# Tuning an antibody against an immunity 22 family protein

The target is an immunity 22 family protein from Cellulophaga lytica, possibly a single domain of it. Its binding site combines acidic loops and helices with a hydrophobic patch.

Target sequence: MSNIHLWIGNVNSSENEYDEYFDQDDEICGFCIDTGEEEYDEDFIGAIPKYEKLLDVKDILEDTILSKEEYQKVISICEQKGLNKVNATFYYSDTELKPDIRKMYNGLHYIGLFKSEMA

Starting antibody Fv: VH: EVQLLESGGGLVQPGGSLRLSCAASGFTLSSYFISWVRQAPGKGLEWVSAIFGVVGTTYYADSVKGRFTISRDNSKNTLYLQMNSLRAEDTAVYYCAKHDKQNFAIDFWGQGTLVTVSS VL: DIQMTQSPSSLSASVGDRVTITCRASQSVSKKLNWYQQKPGKAPKLLIYAASKLQSGVPSRFSGSGSGTDFTLTISSLQPEDFATYYCQQSKWPPTTFGQGTKVEIK

Predicted structure:
């Protein structure tokens, strides 16, 4: 069972701009810039398309591989950050990564490291 | 185990309508990108439509937009494709396809159901 | 829409041959490029995902490479069960378009 880093937020970028953050082309990607890595492993990323409408946190978590037992913990953290209605999430399963909790990633808040379901 | 079972194919005249079903088991349909992919006799694969996420965001190929409607019934874990204004070029085997969450590769395919549009 | 162009459309090869199939995207798909094998009368089967990652249960003689717009599927030593049609597909954005296919036939 691997753990995942989880990001959640309410972003206004276009769907294309949001997705470009993860592109690993000839140029270093936005996620790589923000983490300080030269590349990320495509097998570890869950880069879910942003929604146009806002959802409850519990609903957007259904699109992730977050373990159900972690839902209430994540919801509480999001509530403390003022994230009750959200439209975007992504996750990454490399536990060696150390995201900066003070930094916004693609306009999203870093929530923490949590248990995941096996893919 | 993951299974996808298509049904509802048959012979229909141009301008007619047909509804395809895909019964899914072994996973929760609403948590994944699920697509219809078709293959005309002796031809290649063509992606047709998809539905994603708890919200049920829908996507269509230009060739079917306005004529086909993808939907699902989460209580039955079943995907549908309503095909209206059918044309000869819609003749194909129609596959139900499950995408993985991380790379959106199609990791499971149904057996297909044949739709024939002929006068 | 992102167009996917495969080359060649067909090829003839013998058991033991090295086979190379290419796929070009009309715009960058990063590493969101997948390869499928299809035998007559059967549904396709996933071989390679994320350009180069081997799907579970797929023999190691299959490999993939590339990023951006240019991708390659290689079969290092062709086996009798490998005579099939191969498709690439981009999975970055809907429509998640397929190449036209490459038929690998016995020489």

Structures and binding changes are all computational predictions, unconfirmed by measurement. H: and L: mark the antibody's heavy and light chains, each numbered sequentially, and unprefixed residues belong to the target. Each design modifies the reference, meaning the best so far.

## L:Ser30→Tyr, L:Lys92→Asn, L:Trp93→Arg

Q: L:Ser30 touches Asp23 and Gln24, L:Lys92 pairs with Asp23, and L:Trp93 meets Glu15 and Asp19. Are these changes tolerated without loss of affinity?

A: No, predicted affinity falls sharply. No reliable pose emerges, so the cause is uncertain, though the Asp23 salt bridge needs the charge that is removed.

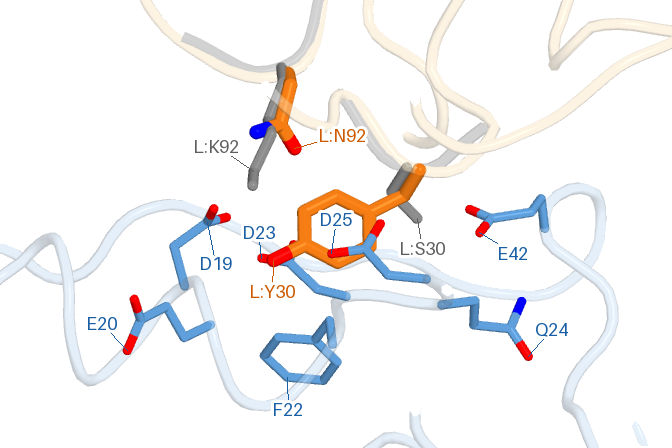
L:Ser30→Tyr and L:Lys92→Asn, overlaid on the earlier pose near Asp23 and Gln24, with old side chains gray, new ones orange and target residues blue. In every panel, a dashed line is a polar contact in that particular model; the description keeps to bonds found in a majority of the models.

## H:Phe52→Leu, L:Ser28→Met

Q: H:Phe52 rests on Ile48 and Pro49, and L:Ser28 hydrogen-bonds to Asp25. Are these changes likely to reinforce the interaction?

A: No, they likely undermine it. The pose is uncertain, but leucine offers less surface and methionine cannot replace serine's hydroxyl.

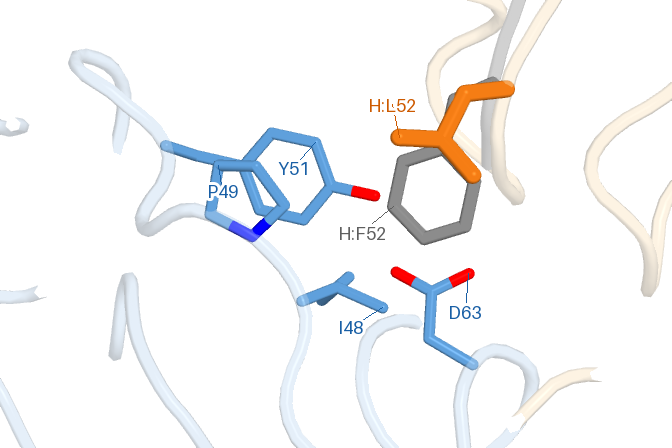
H:Phe52→Leu beside Ile48 and Pro49.

## H:Val55→Met, L:Ser28→Arg

Q: H:Val55 lies against Tyr51, Lys53 and Leu55, while L:Ser28 bonds to Asp25. Would these changes likely compromise the antibody's hold?

A: Unlikely; the predicted hold tightens, and this becomes the reference. H:Met55 keeps Tyr51 and Leu55, while L:Arg28 forms salt bridges with Asp25 and Asp26. L:Lys31 and L:Lys92 also gain salt bridges. Better charge matching plausibly helps.

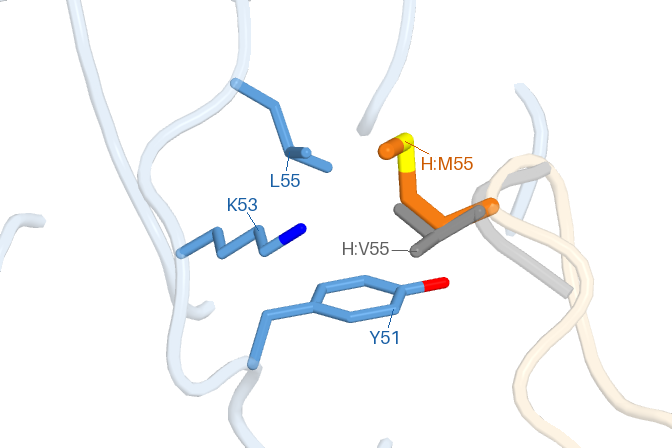
H:Val55→Met among Tyr51, Lys53 and Leu55.

## H:Phe52→Arg, H:Met55→Val

Q: H:Phe52 contacts Ile48, Pro49 and Asp63, and H:Met55 contacts Tyr51 and Leu55. Is this design a tighter or looser binder than the reference?

A: Much tighter, by prediction, so both changes carry forward. H:Arg52 hydrogen-bonds to the Pro49 and Lys50 backbone and leans on Pro49 and Tyr51. Valine keeps methionine's partners, suggesting that arginine's mix of packing and hydrogen bonding matters more.

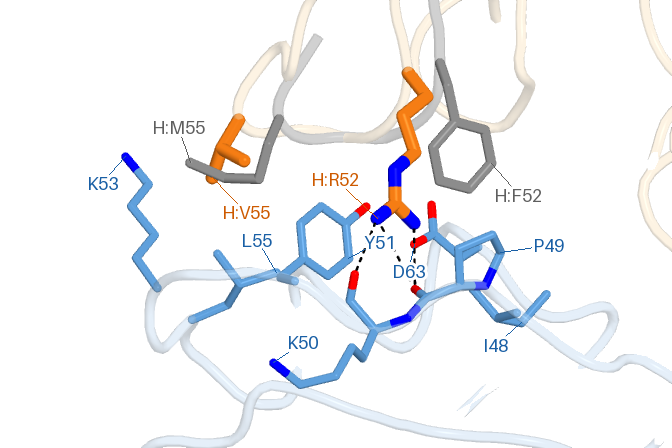
H:Phe52→Arg and H:Met55→Val around Pro49, Lys50, Tyr51 and Leu55.

## H:Arg52→Met, L:Trp93→Asn

Q: H:Arg52 grips the Pro49 and Lys50 backbone, and L:Trp93 now bonds to Asn16. Does affinity survive these changes?

A: No, the computed loss is large. H:Met52 touches Ile48 and Pro49 without those hydrogen bonds, and L:Asn93 finds no lasting partner. Either loss could be responsible.

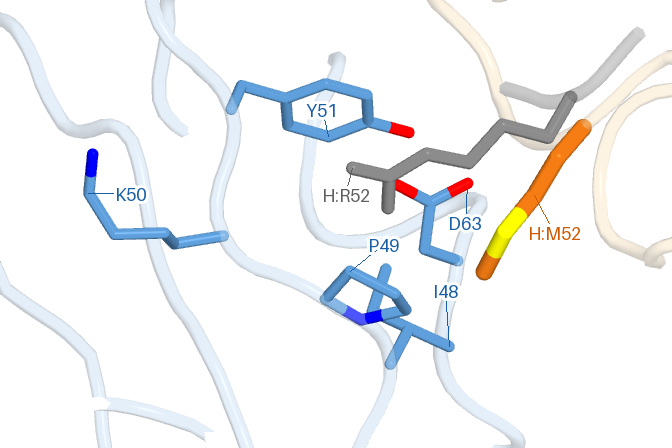
H:Arg52→Met near Ile48, Pro49 and Lys50.

## H:Val55→Ile, H:Asn103→Trp, L:Ala50→Asp

Q: H:Val55 meets Tyr51 and Leu55, H:Asn103 grazes Glu42 and Asp43, and L:Ala50 rests on Glu42. Are these changes likely to strengthen the interaction?

A: No, it is predicted to weaken greatly. H:Ile55 adds Lys53, and H:Trp103 remains marginal. L:Asp50 puts negative charge beside Glu42, making repulsion a likely contributor.

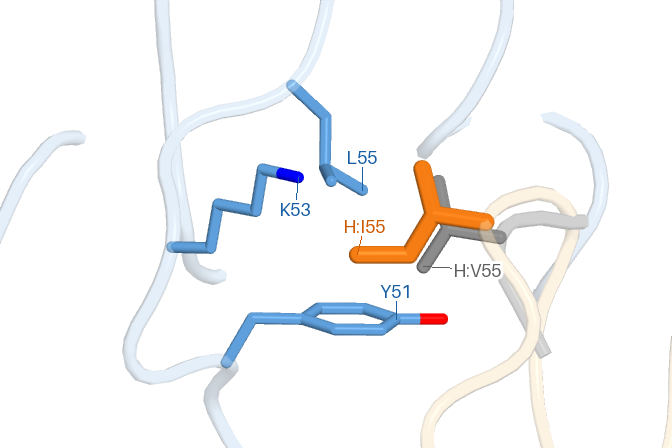
H:Val55→Ile beside Tyr51, Lys53 and Leu55.

## H:Ser31→Asp, H:Val55→Leu, L:Ser30→Leu

Q: H:Ser31 bonds to Glu62, H:Val55 touches Tyr51 and Leu55, and L:Ser30 bonds to Gln24 and Asp25. Would these changes likely compromise the hold?

A: Yes, severely in the model, and the pose shifts. H:Asp31 faces the like-charged Glu62, H:Leu55 loses Tyr51, and L:Leu30 trades hydrogen bonds for contact with Phe22 and Glu42. Each may contribute.

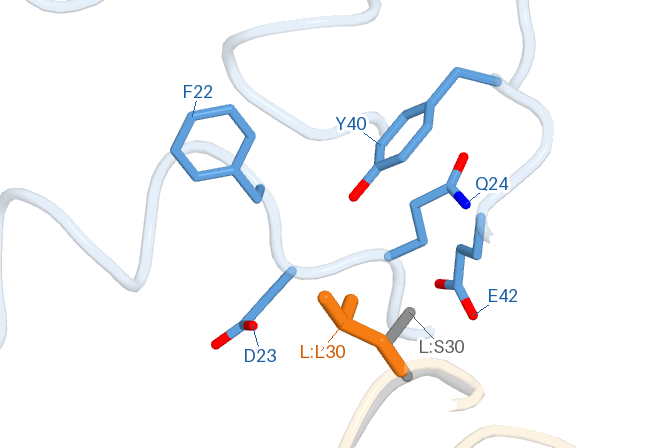
L:Ser30→Leu near Phe22, Gln24 and Glu42, with the old binder overlaid on the new pose.

## H:Arg52→Phe, H:Val55→Leu

Q: H:Arg52 holds the Pro49 and Lys50 backbone, and H:Val55 sits on Tyr51 and Leu55. Is this design tighter or looser?

A: Far looser, as modelled. H:Leu55 keeps both partners and adds Lys53, but H:Phe52 merely rests on Ile48 and Pro49. Packing apparently cannot replace arginine's hydrogen bonds.

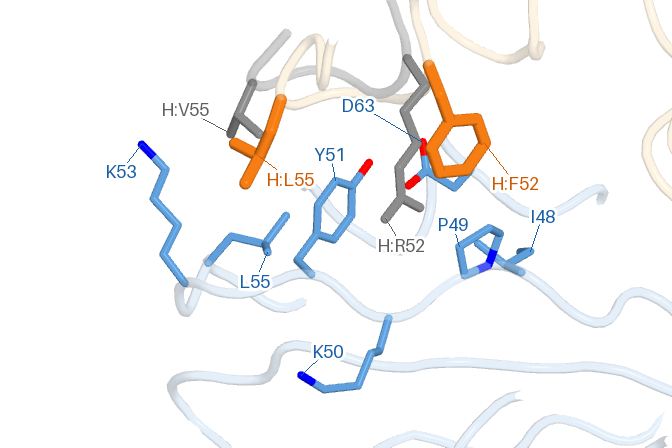
H:Arg52→Phe and H:Val55→Leu around Ile48, Pro49, Tyr51 and Leu55.

## H:Arg52→Phe, H:Val55→Ala

Q: Starting from those same contacts, is phenylalanine tolerated alongside a smaller residue at H:55?

A: No, expected affinity drops steeply. H:Phe52 touches Ile48, Pro49 and Tyr51, while H:Ala55 loses Leu55. Similar outcomes with larger and smaller neighbours point toward the missing arginine.

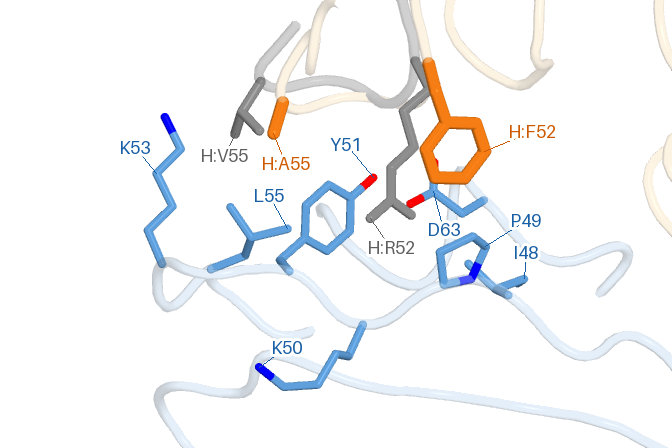
H:Arg52→Phe and H:Val55→Ala near Pro49, Tyr51 and Leu55.

## H:Gln102→Arg, L:Ser91→Asn, L:Pro95→Tyr

Q: H:Gln102 bonds to the Asp43 and Ile45 backbone and touches Tyr91. Neither light-chain residue has a steady partner. Are these changes likely to reinforce the interaction?

A: Yes, it is likely reinforced, and all three enter the reference. H:Arg102 bonds to Ser93 and the Asp43 and Phe44 backbone, lying along Phe44 and Ile45. L:Lys32 gains a salt bridge with Asp19. Arginine's reach may explain the gain, although L:Asn91 and L:Tyr95, still without target contacts, could act indirectly.

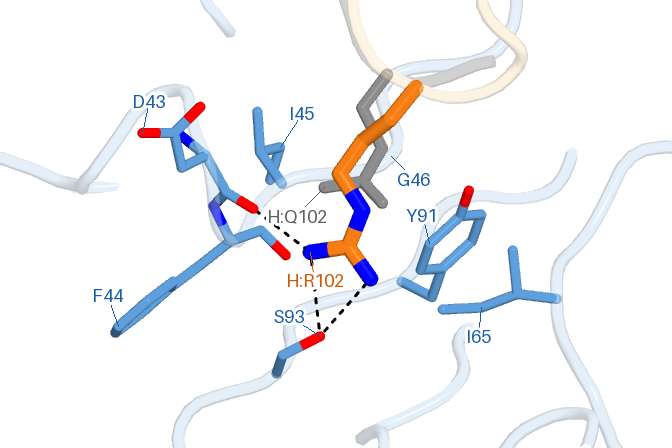
H:Gln102→Arg among Asp43, Phe44, Ile45 and Ser93.

## H:Val55→Ser, L:Lys53→Ser, L:Pro94→Ala

Q: H:Val55 covers Tyr51 and Leu55, L:Lys53 pairs with Asp41 and Asp43, and L:Pro94 brushes Glu15. Would these changes likely loosen the hold?

A: Yes, the predicted weakening is large. No dependable pose results, but sacrificing both hydrophobic contact and salt bridges is a plausible cause.

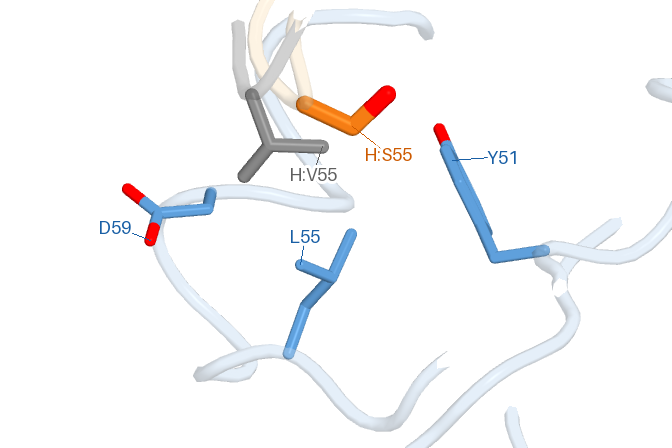
H:Val55→Ser near Tyr51 and Leu55.

## H:Arg52→Phe, H:Arg102→Leu

Q: Both arginines bond to target backbone, and H:Arg52 now also pairs with Asp63. Does this design bind more tightly or more loosely?

A: Much more loosely, by computation. H:Phe52 touches Ile48 and Asp63, and H:Leu102 only Tyr91. Neither side chain can donate hydrogen bonds or complement the acidic surface, which probably explains the decline.

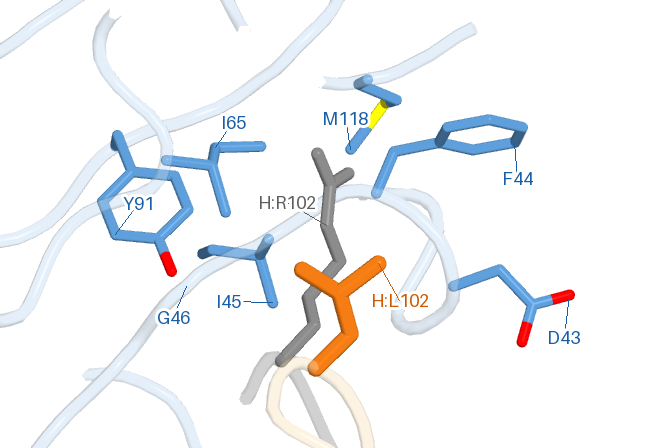
H:Arg102→Leu near Asp43, Phe44 and Tyr91.

## H:Ser31→Tyr, H:Arg52→Leu, L:Arg28→Tyr

Q: H:Ser31 skims Glu62, H:Arg52 engages Pro49 through Tyr51 and Asp63, and L:Arg28 pairs with Asp25 and Asp26. Are these changes tolerated?

A: No, predicted affinity is far lower. The pose is unresolved, though removing both positive charges is a reasonable suspect.

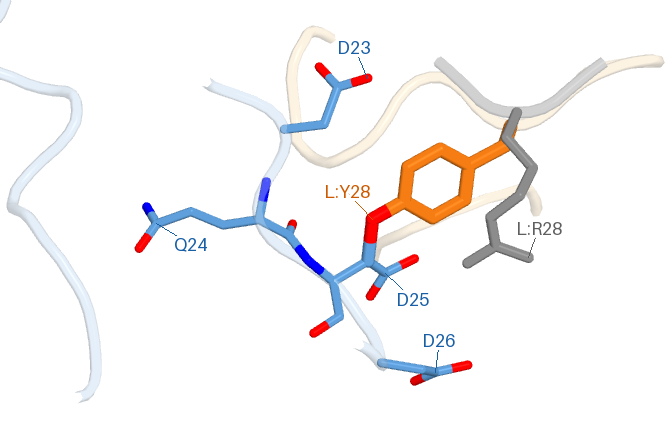
L:Arg28→Tyr beside Asp25 and Asp26.

## L:Arg28→His, L:Tyr49→Glu

Q: L:Arg28 bridges Asp25 and Asp26, and framework residue L:Tyr49 bonds to Asp43. Are these changes likely to reinforce binding?

A: No, they likely undermine it badly. L:His28 touches Asp25 without salt bridges, L:Glu49 loses contact, and L:Lys53 releases Asp41. A mostly neutral histidine and an added acid probably suit these acidic loops poorly.

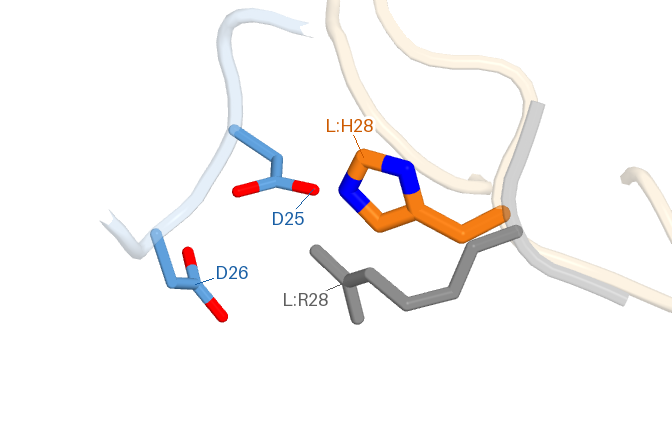
L:Arg28→His next to Asp25 and Asp26.

## H:Val54→Ile, L:Arg28→Asp, L:Ser30→Thr

Q: H:Val54 rests on Asp59 and Glu62, while L:Arg28 and L:Ser30 together hold Asp23 through Asp26. Would these changes likely compromise the hold?

A: Yes, heavily, according to the prediction. Without a trustworthy pose the cause stays open, but L:Asp28 would be expected to repel its aspartate neighbours.

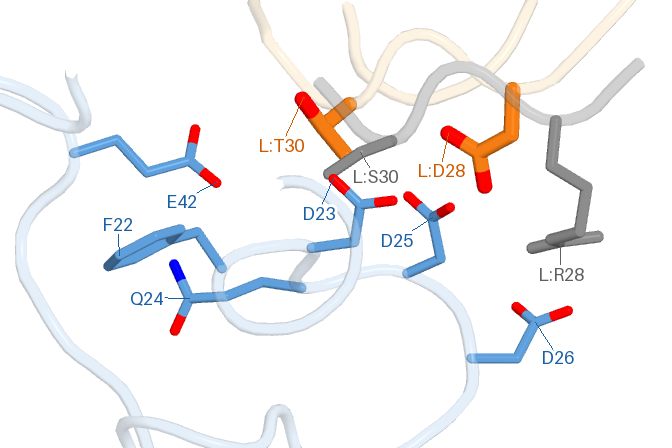
L:Arg28→Asp and L:Ser30→Thr along Asp23, Gln24, Asp25 and Asp26.

## H:Arg52→Lys, H:Val55→Gly, L:Ser30→Pro

Q: H:Arg52 and L:Ser30 hydrogen-bond to the target, and H:Val55 contacts Tyr51 and Leu55. Is this design tighter or looser than the reference?

A: It is predicted to be far looser, with no settled pose. Lysine keeps the charge but lacks arginine's flat donor group, glycine has no side chain, and proline lacks a hydroxyl and backbone NH. Any could matter.

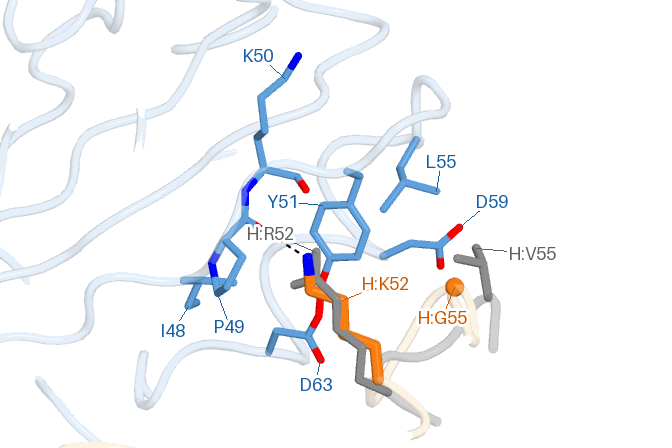
H:Arg52→Lys and H:Val55→Gly near Pro49, Lys50, Tyr51 and Leu55.

## The final design

The best design carries H:Phe52→Arg, H:Gln102→Arg, L:Ser28→Arg, L:Ser91→Asn and L:Pro95→Tyr. It is predicted to bind far better than the start, with a confidently modelled interface.

Final sequence: VH: EVQLLESGGGLVQPGGSLRLSCAASGFTLSSYFISWVRQAPGKGLEWVSAIRGVVGTTYYADSVKGRFTISRDNSKNTLYLQMNSLRAEDTAVYYCAKHDKRNFAIDFWGQGTLVTVSS VL: DIQMTQSPSSLSASVGDRVTITCRASQRVSKKLNWYQQKPGKAPKLLIYAASKLQSGVPSRFSGSGSGTDFTLTISSLQPEDFATYYCQQNKWPYTTFGQGTKVEIK

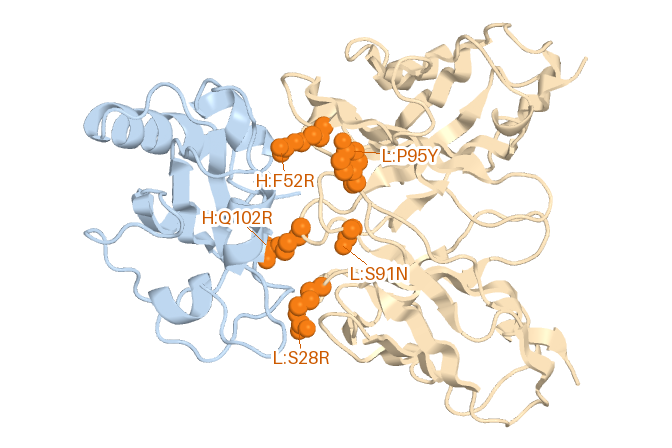
The whole final complex, with the target pale blue, the binder pale orange and side chains that differ from the start as orange spheres.

## What this target wants

The predictions favor arginine at H:52 and H:102, where it both packs and bonds to exposed backbone, and at L:28, facing Asp25 and Asp26. Lysines at L:31, L:32, L:53 and L:92 pair with further acidic residues, as H:Lys101 bonds to the Glu62 and Thr64 backbone.

They also favor hydrophobic cover: H:Val55 on Tyr51 and Leu55, and H:Phe33, H:Phe104 and L:Trp93 around Pro49. L:Ser30 and L:Tyr49 supply hydrogen bonds worth keeping.

Designs fare worse when they add acids near target carboxylates, replace the arginines, or swap L:Ser30 for another residue. Because changes always come in groups, each individual preference remains an inference.